# Reviewing a minibinder against a bacterial GIY-YIG nuclease

A leucine on a strand of the target, a bacterial GIY-YIG nuclease family protein, lies at the heart of this site. Around it are the hydrophobic face of a helix, outlying glutamates and short loops. The starting design, an 89-residue minibinder, meets this surface with two helices. All structures and binding effects here are computed, not measured, and may be mistaken.

Target sequence: MNAINSKTLVWHLYMVRTNRGQLYTGITQDIARRFIEHQEGGKKAAKYLRGKGPLELVFQQEIESRSAALKAEIALKKLPKQQKENLTKNSGRLKPDDLKAFQKK

Starting binder sequence: SEEERERLRRRIRRLERLLARAMRTYKERVEERRAFEREAERLAGGLSGGERRTVRRILESKKELERANFEIYLEVKRYLEEARARLAQ

Modelled complex:
Amino acid sequence: MNAINSKTLVWHLYMVRTNRGQLYTGITQDIARRFIEHQEGGKKAAKYLRGKGPLELVFQQEIESRSAALKAEIALKKLPKQQKENLTKNSGRLKPDDLKAFQKK
Amino acid sequence: SEEERERLRRRIRRLERLLARAMRTYKERVEERRAFEREAERLAGGLSGGERRTVRRILESKKELERANFEIYLEVKRYLEEARARLAQ
Repeated sequence: MNAINSKTLVWHLYMVRTNRGQLYTGITQDIARRFIEHQEGGKKAAKYLRGKGPLELVFQQEIESRSAALKAEIALKKLPKQQKENLTKNSGRLKPDDLKAFQKK
Repeated sequence: SEEERERLRRRIRRLERLLARAMRTYKERVEERRAFEREAERLAGGLSGGERRTVRRILESKKELERANFEIYLEVKRYLEEARARLAQ
């Protein structure tokens, strides 16, 4: 059983913290490129993040497909801020129960 | 033109600040992972099988974040080197 080259098939769910402590959630196939796009601003950066640097990458989770990553992004955005903060500090991953809500429906 | 060169110099200064910050962020993730490893070792004999699996998942997540922040550092360094090379032309 050989894994497919994970670099080209792997999506990342991530969170970025702004200079004021706000959290931004997104998905990408290239964390470093996307983060630097946000940090440098301009047309490629998310509008929400412009002018809010310095930014910090505070969460990432590899997800096997774009469809699953989109569903995970929706689930993460629905979480109260305190639960998002817990992901950045202690648990490090969406828990299985959090993931069930978007994978089934 | 000198205006283009001045814009490039400003970008270089921004990249230098970002590089320093990326290194600090990476070091913070390293220390957080190490602190978690020490606590996990301290608790090891008292953990159930389920608790041990959870600890491993958390540790792997911390290692992944550490690696991602190091990748950011490396990419900023590459952009900085490219910008400096352009200025030298």

Each design modifies the best design so far and is compared with it. Residues belong to the binder unless identified as the target's.

## 1. R21V/S61Y

R21 rests against target P54, while S61 contacts target G92 and R93, hydrogen-bonding to the glycine's backbone. The pair is predicted to leave binding about the same and is not kept. V21 still reaches target P54, and Y61 meets target Q61 and F102 in a shifted pose. Salt bridges to target E56 and R93 disappear, perhaps offsetting the new packing.

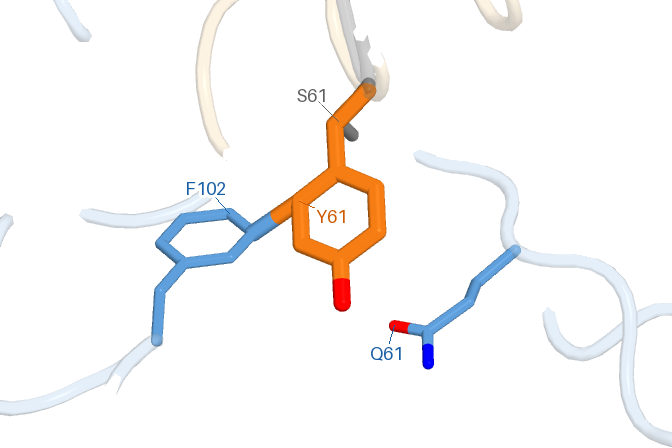
S61Y near target Q61 and F102, with the old binder laid onto the new pose, the old side chain gray, the new one orange and target residues blue. The close-ups each come from a single predicted structure, whose polar contacts are dashed; the text goes by what most predictions agree on, which may be fewer bonds.

## 2. E75L/V76T

E75 and V76, on the second helix, both lie against target I36. These substitutions are predicted to strengthen binding greatly, and both are carried forward. The pose shifts, with L75 covering target A32, R33 and I36 while T76 only grazes the isoleucine. Leucine probably suits this largely nonpolar patch better than a carboxylate does, although neither substitution is tested alone.

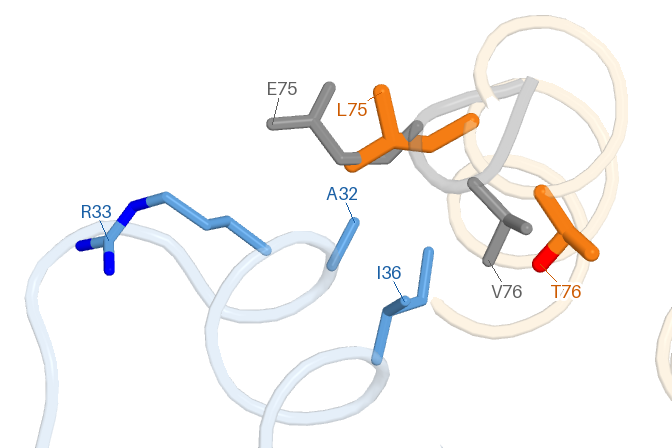
E75L/V76T beside target A32, R33 and I36.

## 3. E51L/S61A

In the current pose, E51 contacts target L99 and S61 just reaches target Q60. The design is predicted to bind more tightly and becomes the best design so far. L51 has no stable partner, A61 brushes target G92, and the first helix loses some contacts as the pose shifts. These changes do not explain the gain.

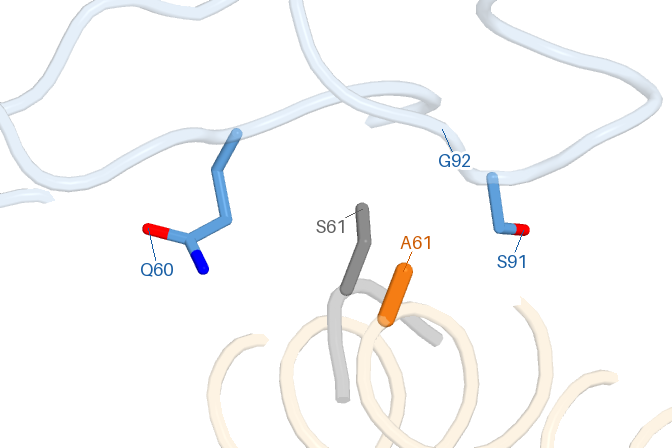
S61A with target Q60, S91 and G92.

## 4. L18K/R21F/E71R/Y79R

L18, R21 and Y79 sit against target Q39, P54 and I36, respectively, and E71 skims target A32. Together the substitutions are predicted to impair binding, so they are dropped. K18 and R79 each form a salt bridge with target E40, and F21 contacts target P54 and E56. However, the shifted pose puts E64 near the like charge of target E62 and separates L75 from target R33, which may outweigh the new bridges.

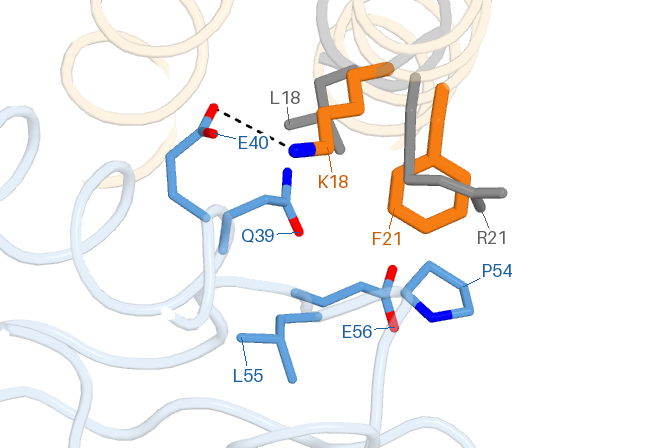
R21F and L18K among target Q39, E40, P54, L55 and E56.

## 5. A61D/I72L

A61 lightly touches target G92, and I72 nestles among target A32, F35 and L57. This design is predicted to bind much more weakly and is set aside. L72 keeps those partners and adds target I36, while D61 makes a backbone hydrogen bond with target Q60. The pose moves, and L75 loses target A32 and R33. Either leucine's different branching or the added charge could disturb the fit.

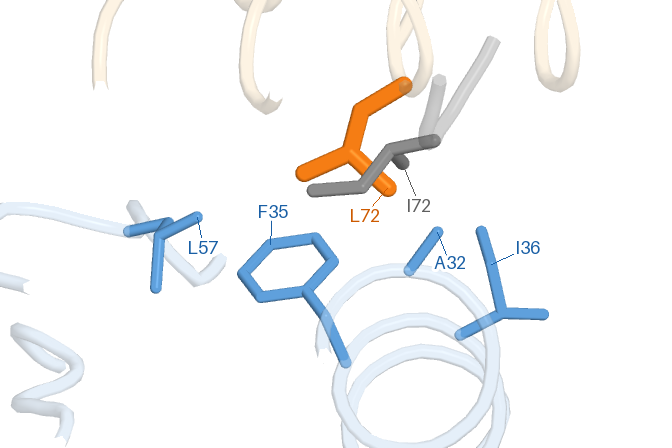
I72L against target A32, F35, I36 and L57.

## 6. I58T/I72M

I58 grazes target N90 and S91, while I72 spans the target's helix and strand at A32, F35 and L57. The pair is predicted to weaken binding sharply and is not kept. Both new residues retain the old partners, and E64 comes near target E62 and R93. The contacts offer no clear explanation, though flexible methionine may fill this space less well than beta-branched isoleucine.

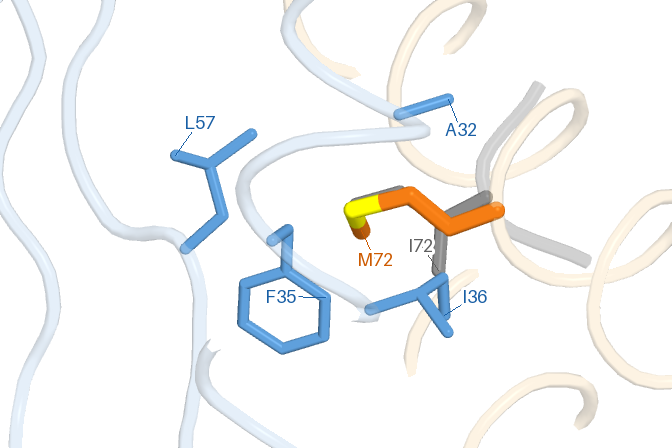
I72M with target A32, F35, I36 and L57.

## 7. A20P/T25I/E28R/E64S

A20 has no lasting target contact. T25 skims target E56, E28 holds a like charge near that same glutamate, and E64 just touches target Q60. The combination is predicted to improve binding, and all four substitutions are carried forward.

I25 now packs against target E56 and R28 forms a salt bridge with it. S64 hydrogen-bonds to target Q60, and R21 to the backbone of target L55. Turning repulsion into attraction is a tempting explanation, but the gain belongs to the set. P20 makes no steady contact, and proline usually strains a helix, so it may simply be tolerated.

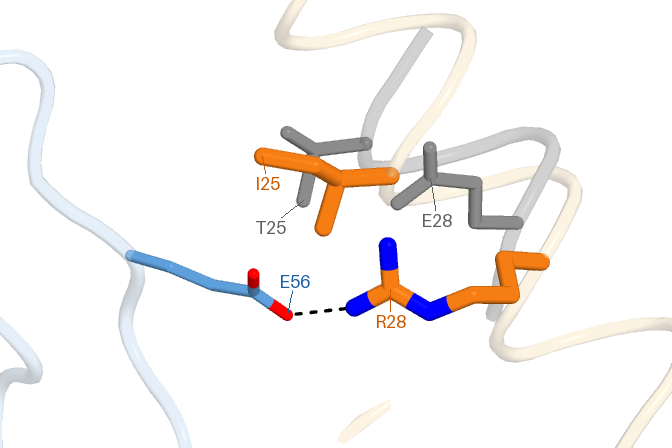
E28R and T25I around target E56.

## 8. L18I/R28E

L18 leans on target Q39, and R28 pairs with target E56. Binding is predicted to stay about the same, and neither substitution is adopted. I18 keeps its partner, E28 again faces a like charge, and R14 and L15 gain packing against target E40. Either that packing compensates, or the salt bridge from position 28 matters less than it appears to.

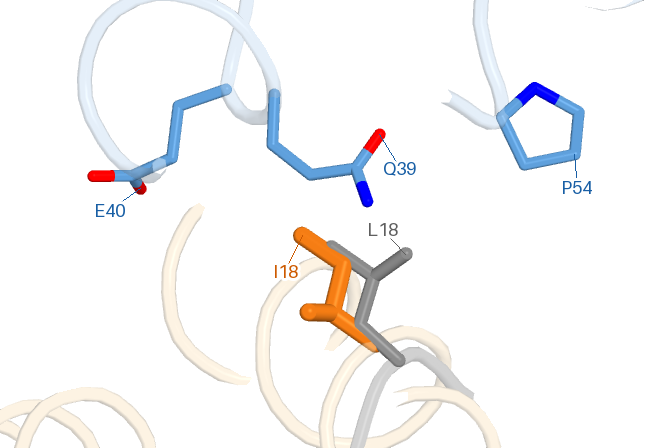
L18I near target Q39, E40 and P54.

## 9. R14A/I25V/I72E/L75D

R14 forms a salt bridge with target E40, and I25 contacts target E56. I72 and L75 together cover target A32, R33, F35, I36 and L57. The substitutions are predicted to impair binding severely and are discarded. No reliable pose emerges, so new contacts cannot be assigned. A likely cause is the cost of stripping water from carboxylates placed against a hydrophobic surface.

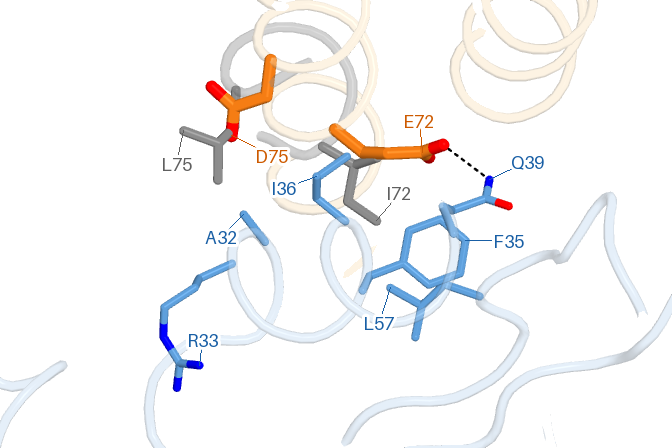
I72E/L75D with target A32, R33, F35, I36, Q39 and L57.

## 10. R11I/I58H/A61E/N69V

R11 pairs with target E40 and A61 sits against target G92. I58 brushes target N90 and S91, as N69 does target L57. Predicted to bind far more weakly, this design is dropped, and its placement on the target is uncertain. Losing a salt bridge or pressing a glutamate against the target's loop could contribute, but the effects cannot be separated.

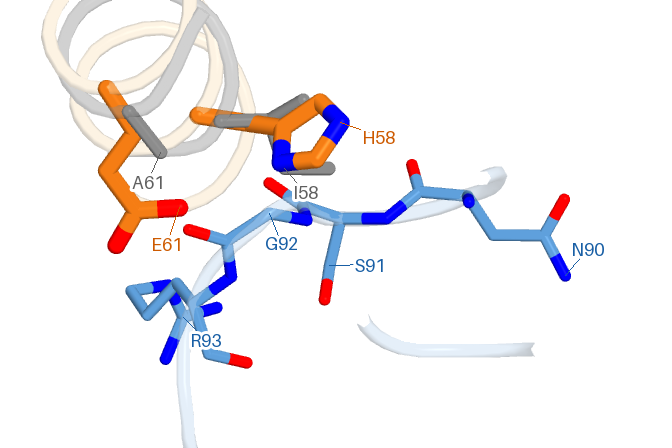
A61E and I58H near target N90, S91, G92 and R93, with the variant laid onto the earlier design's pose.

## 11. R17A/E37Q

Neither R17 nor E37, both on the first helix, contacts the target consistently. Predicted binding is essentially unchanged, and the best design so far stands. A17 and Q37 also stay clear of the target, which probably explains the tolerance. R14 loses its salt bridge with target E40 at no evident cost.

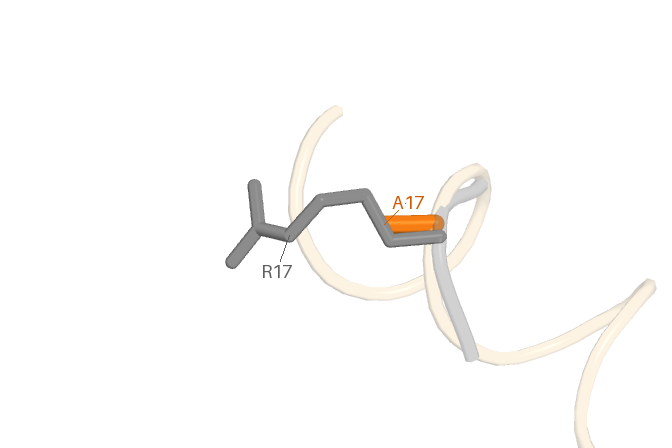
R17A, with no target residue close enough to be drawn.

## 12. L65Y/T76V

L65 lies along the target strand at L57, V58 and F59, while T76 grazes target I36. This pair is predicted to weaken binding greatly and is not retained. The binder takes a different pose in which neither new residue holds a target contact. Because valine was compatible with the starting pose, the bulkier, more polar tyrosine is the likelier cause.

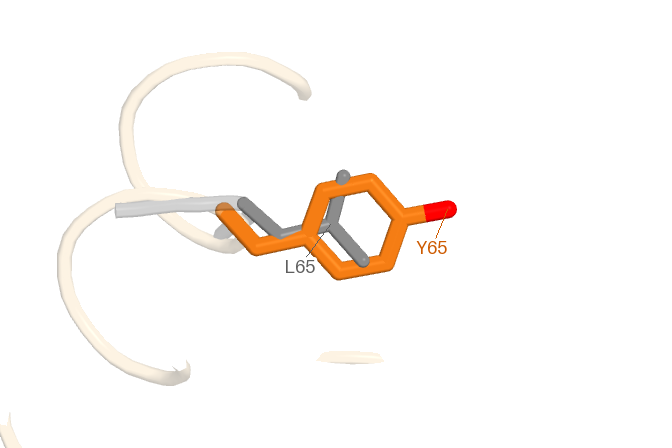
L65Y, with the old binder laid onto the new pose and no target residue near enough to be drawn.

## 13. I25Y/Y79L

I25 rests on target E56, and Y79 on target I36. The design is predicted to bind more weakly and is left behind. Both replacements keep their partners, but R21 loses its hydrogen bond to target L55 and A61 its packing against target G92. The changes in side-chain size may subtly alter how the helices sit.

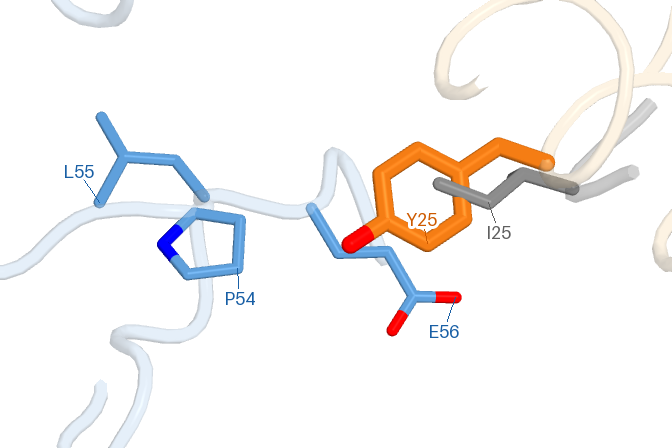
I25Y beside target P54, L55 and E56.

## 14. R14N/L18Y

R14 bridges to target E40, and L18 contacts target Q39. The substitutions are predicted to have little effect on binding and are not kept. N14 hardly reaches target E40, whereas Y18 spreads over target F35, Q39 and P54. It also hydrogen-bonds to the backbone of target L55 as R21 loses that bond, so gains and losses may cancel.

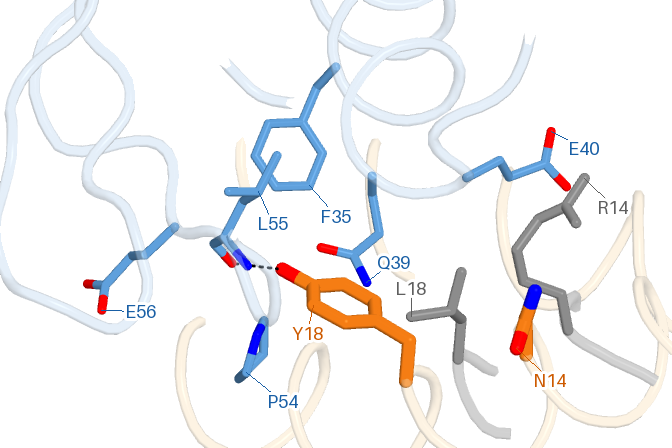
L18Y and R14N among target F35, Q39, E40, P54, L55 and E56.

## 15. R14M/R57A/L65F/I72A

R14 pairs with target E40 and R57 skims target R93. L65 covers target L57, V58 and F59, and I72 meets target A32, F35 and L57. The set is predicted to impair binding heavily and is dropped. M14 packs against target E40, A57 has no partner, and F65 extends along the strand to target Q60. A72 retains only target F35, so a gap in the central packing is a plausible contributor.

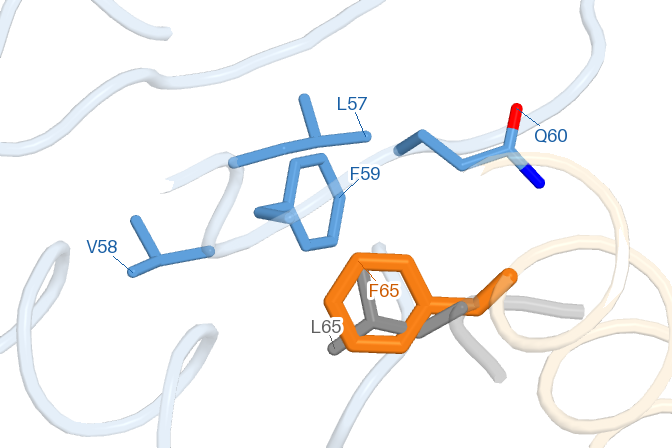
L65F along target L57, V58, F59 and Q60.

## 16. R21Y/I58S

R21 lies on target P54 and hydrogen-bonds to the backbone of target L55, while I58 brushes target N90 and S91. This design is predicted to bind about as tightly, leaving the best design so far in place. Y21 reproduces both of arginine's interactions, and S58 gives up contacts that were already marginal, which may be why little changes.

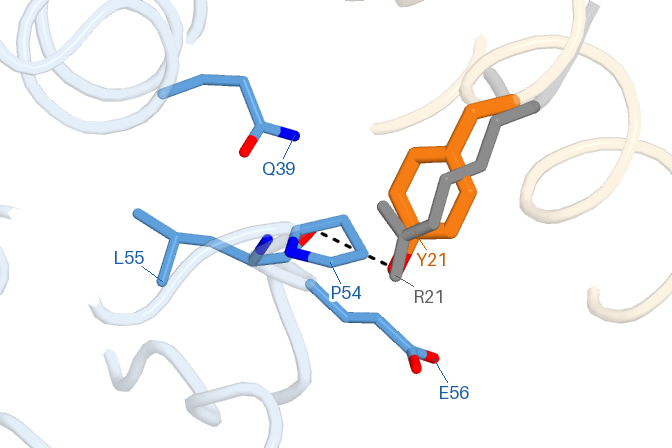
R21Y near target Q39, P54, L55 and E56.

## 17. R29S/I58V/S64D/L65F

R29 forms a salt bridge with target E56, and S64 a hydrogen bond with target Q60. I58 grazes target N90 and S91, and L65 covers target L57 through F59. The substitutions are predicted to weaken binding and are not adopted. F65 keeps the strand contacts and V58 meets target S91, but S29 has no partner and D64 sits near target E62. Poorer charge matching may account for the loss, though phenylalanine could also contribute.

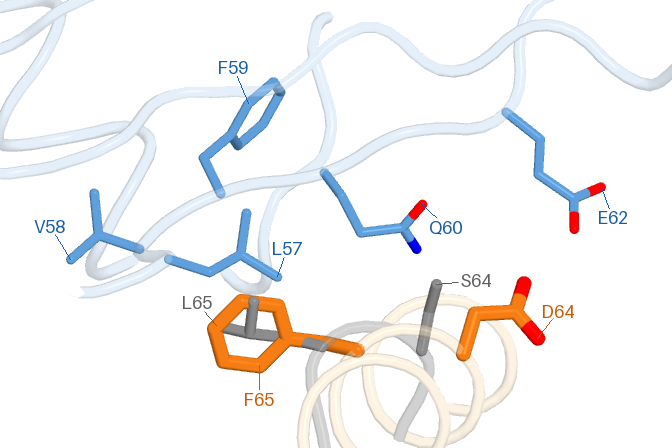
L65F and S64D with target L57, V58, F59, Q60 and E62.

## 18. R11E/A68V

R11 pairs with target E40, and A68 rests against target Q60. The resulting design is predicted to bind more weakly and is set aside. E11 now presents a like charge to target E40. V68 adds contacts with target I31 and L57, yet A61 loses target G92 and L75 loses target R33. Repulsion, wedging by the larger valine, or both could be responsible.

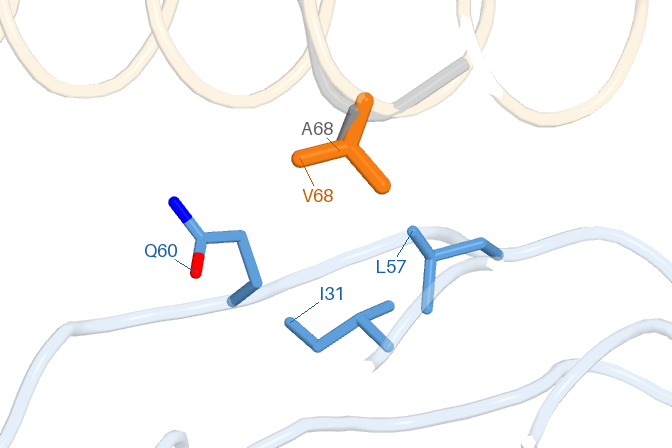
A68V against target I31, L57 and Q60.

## 19. L18S/A61T/S64Y/L75E

L18 contacts target Q39, A61 touches target G92, S64 hydrogen-bonds to target Q60, and L75 covers target A32, R33 and I36. The combination is predicted to impair binding and is not kept. T61 hydrogen-bonds to the backbone of target S91 and Y64 meets target E62, but S18 only skims target Q39 and E75 retains just target A32. Lost hydrophobic coverage is a likely factor, consistent with design 2.

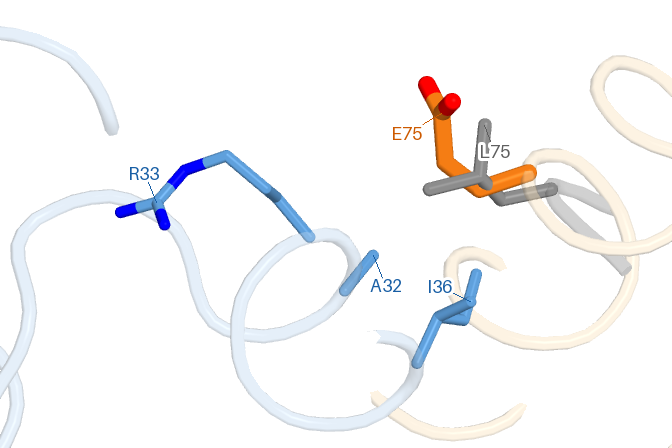
L75E beside target A32, R33 and I36.

## The resulting binder

Design 7 is the best overall. It carries E75L/V76T, E51L/S61A and A20P/T25I/E28R/E64S, has a confidently modelled interface, and is predicted to bind far more tightly than the starting design.

Final binder sequence: SEEERERLRRRIRRLERLLPRAMRIYKRRVEERRAFEREAERLAGGLSGGLRRTVRRILEAKKSLERANFEIYLLTKRYLEEARARLAQ

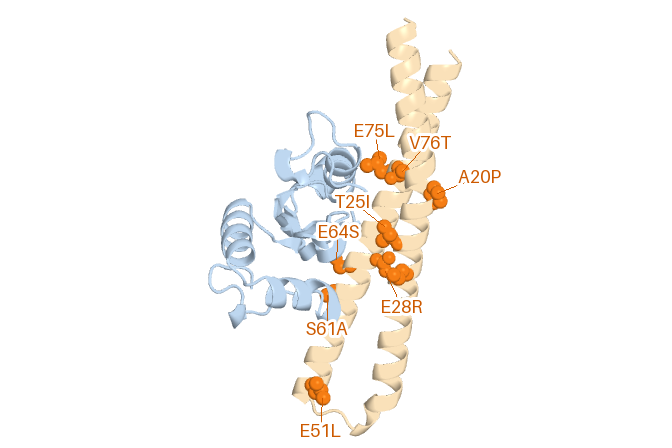
The final complex, with the target pale blue, the binder pale orange and side chains that differ from the start shown as orange spheres.

## What this target wants

The predictions favor an aliphatic ridge on the binder's second helix: L65 on target L57, V58 and F59; I72 among target A32, F35 and L57; and L75 on target A32, R33 and I36, flanked by Y79. Shape seems to matter as well as hydrophobicity, since every design replacing I72 is predicted to bind much more weakly, even with leucine or methionine. Small residues are favored nearby, with alanine at 61 and 68 and a serine at 64 that hydrogen-bonds to target Q60.

On the first helix, the favored design places I25, R28 and R29 against target E56, and R11 and R14 toward target E40. Positions 14 and 28 appear tolerant, and extra salt bridges do not guarantee a predicted gain. Either R21 or a tyrosine at 18 or 21 can hydrogen-bond to the backbone of target L55.

Because substitutions always come in groups, these preferences remain inferences. The predictions argue against acidic residues at 11, 61, 64, 72 and 75, aromatic residues at 65, and any new contact gained at the expense of the central hydrophobic packing.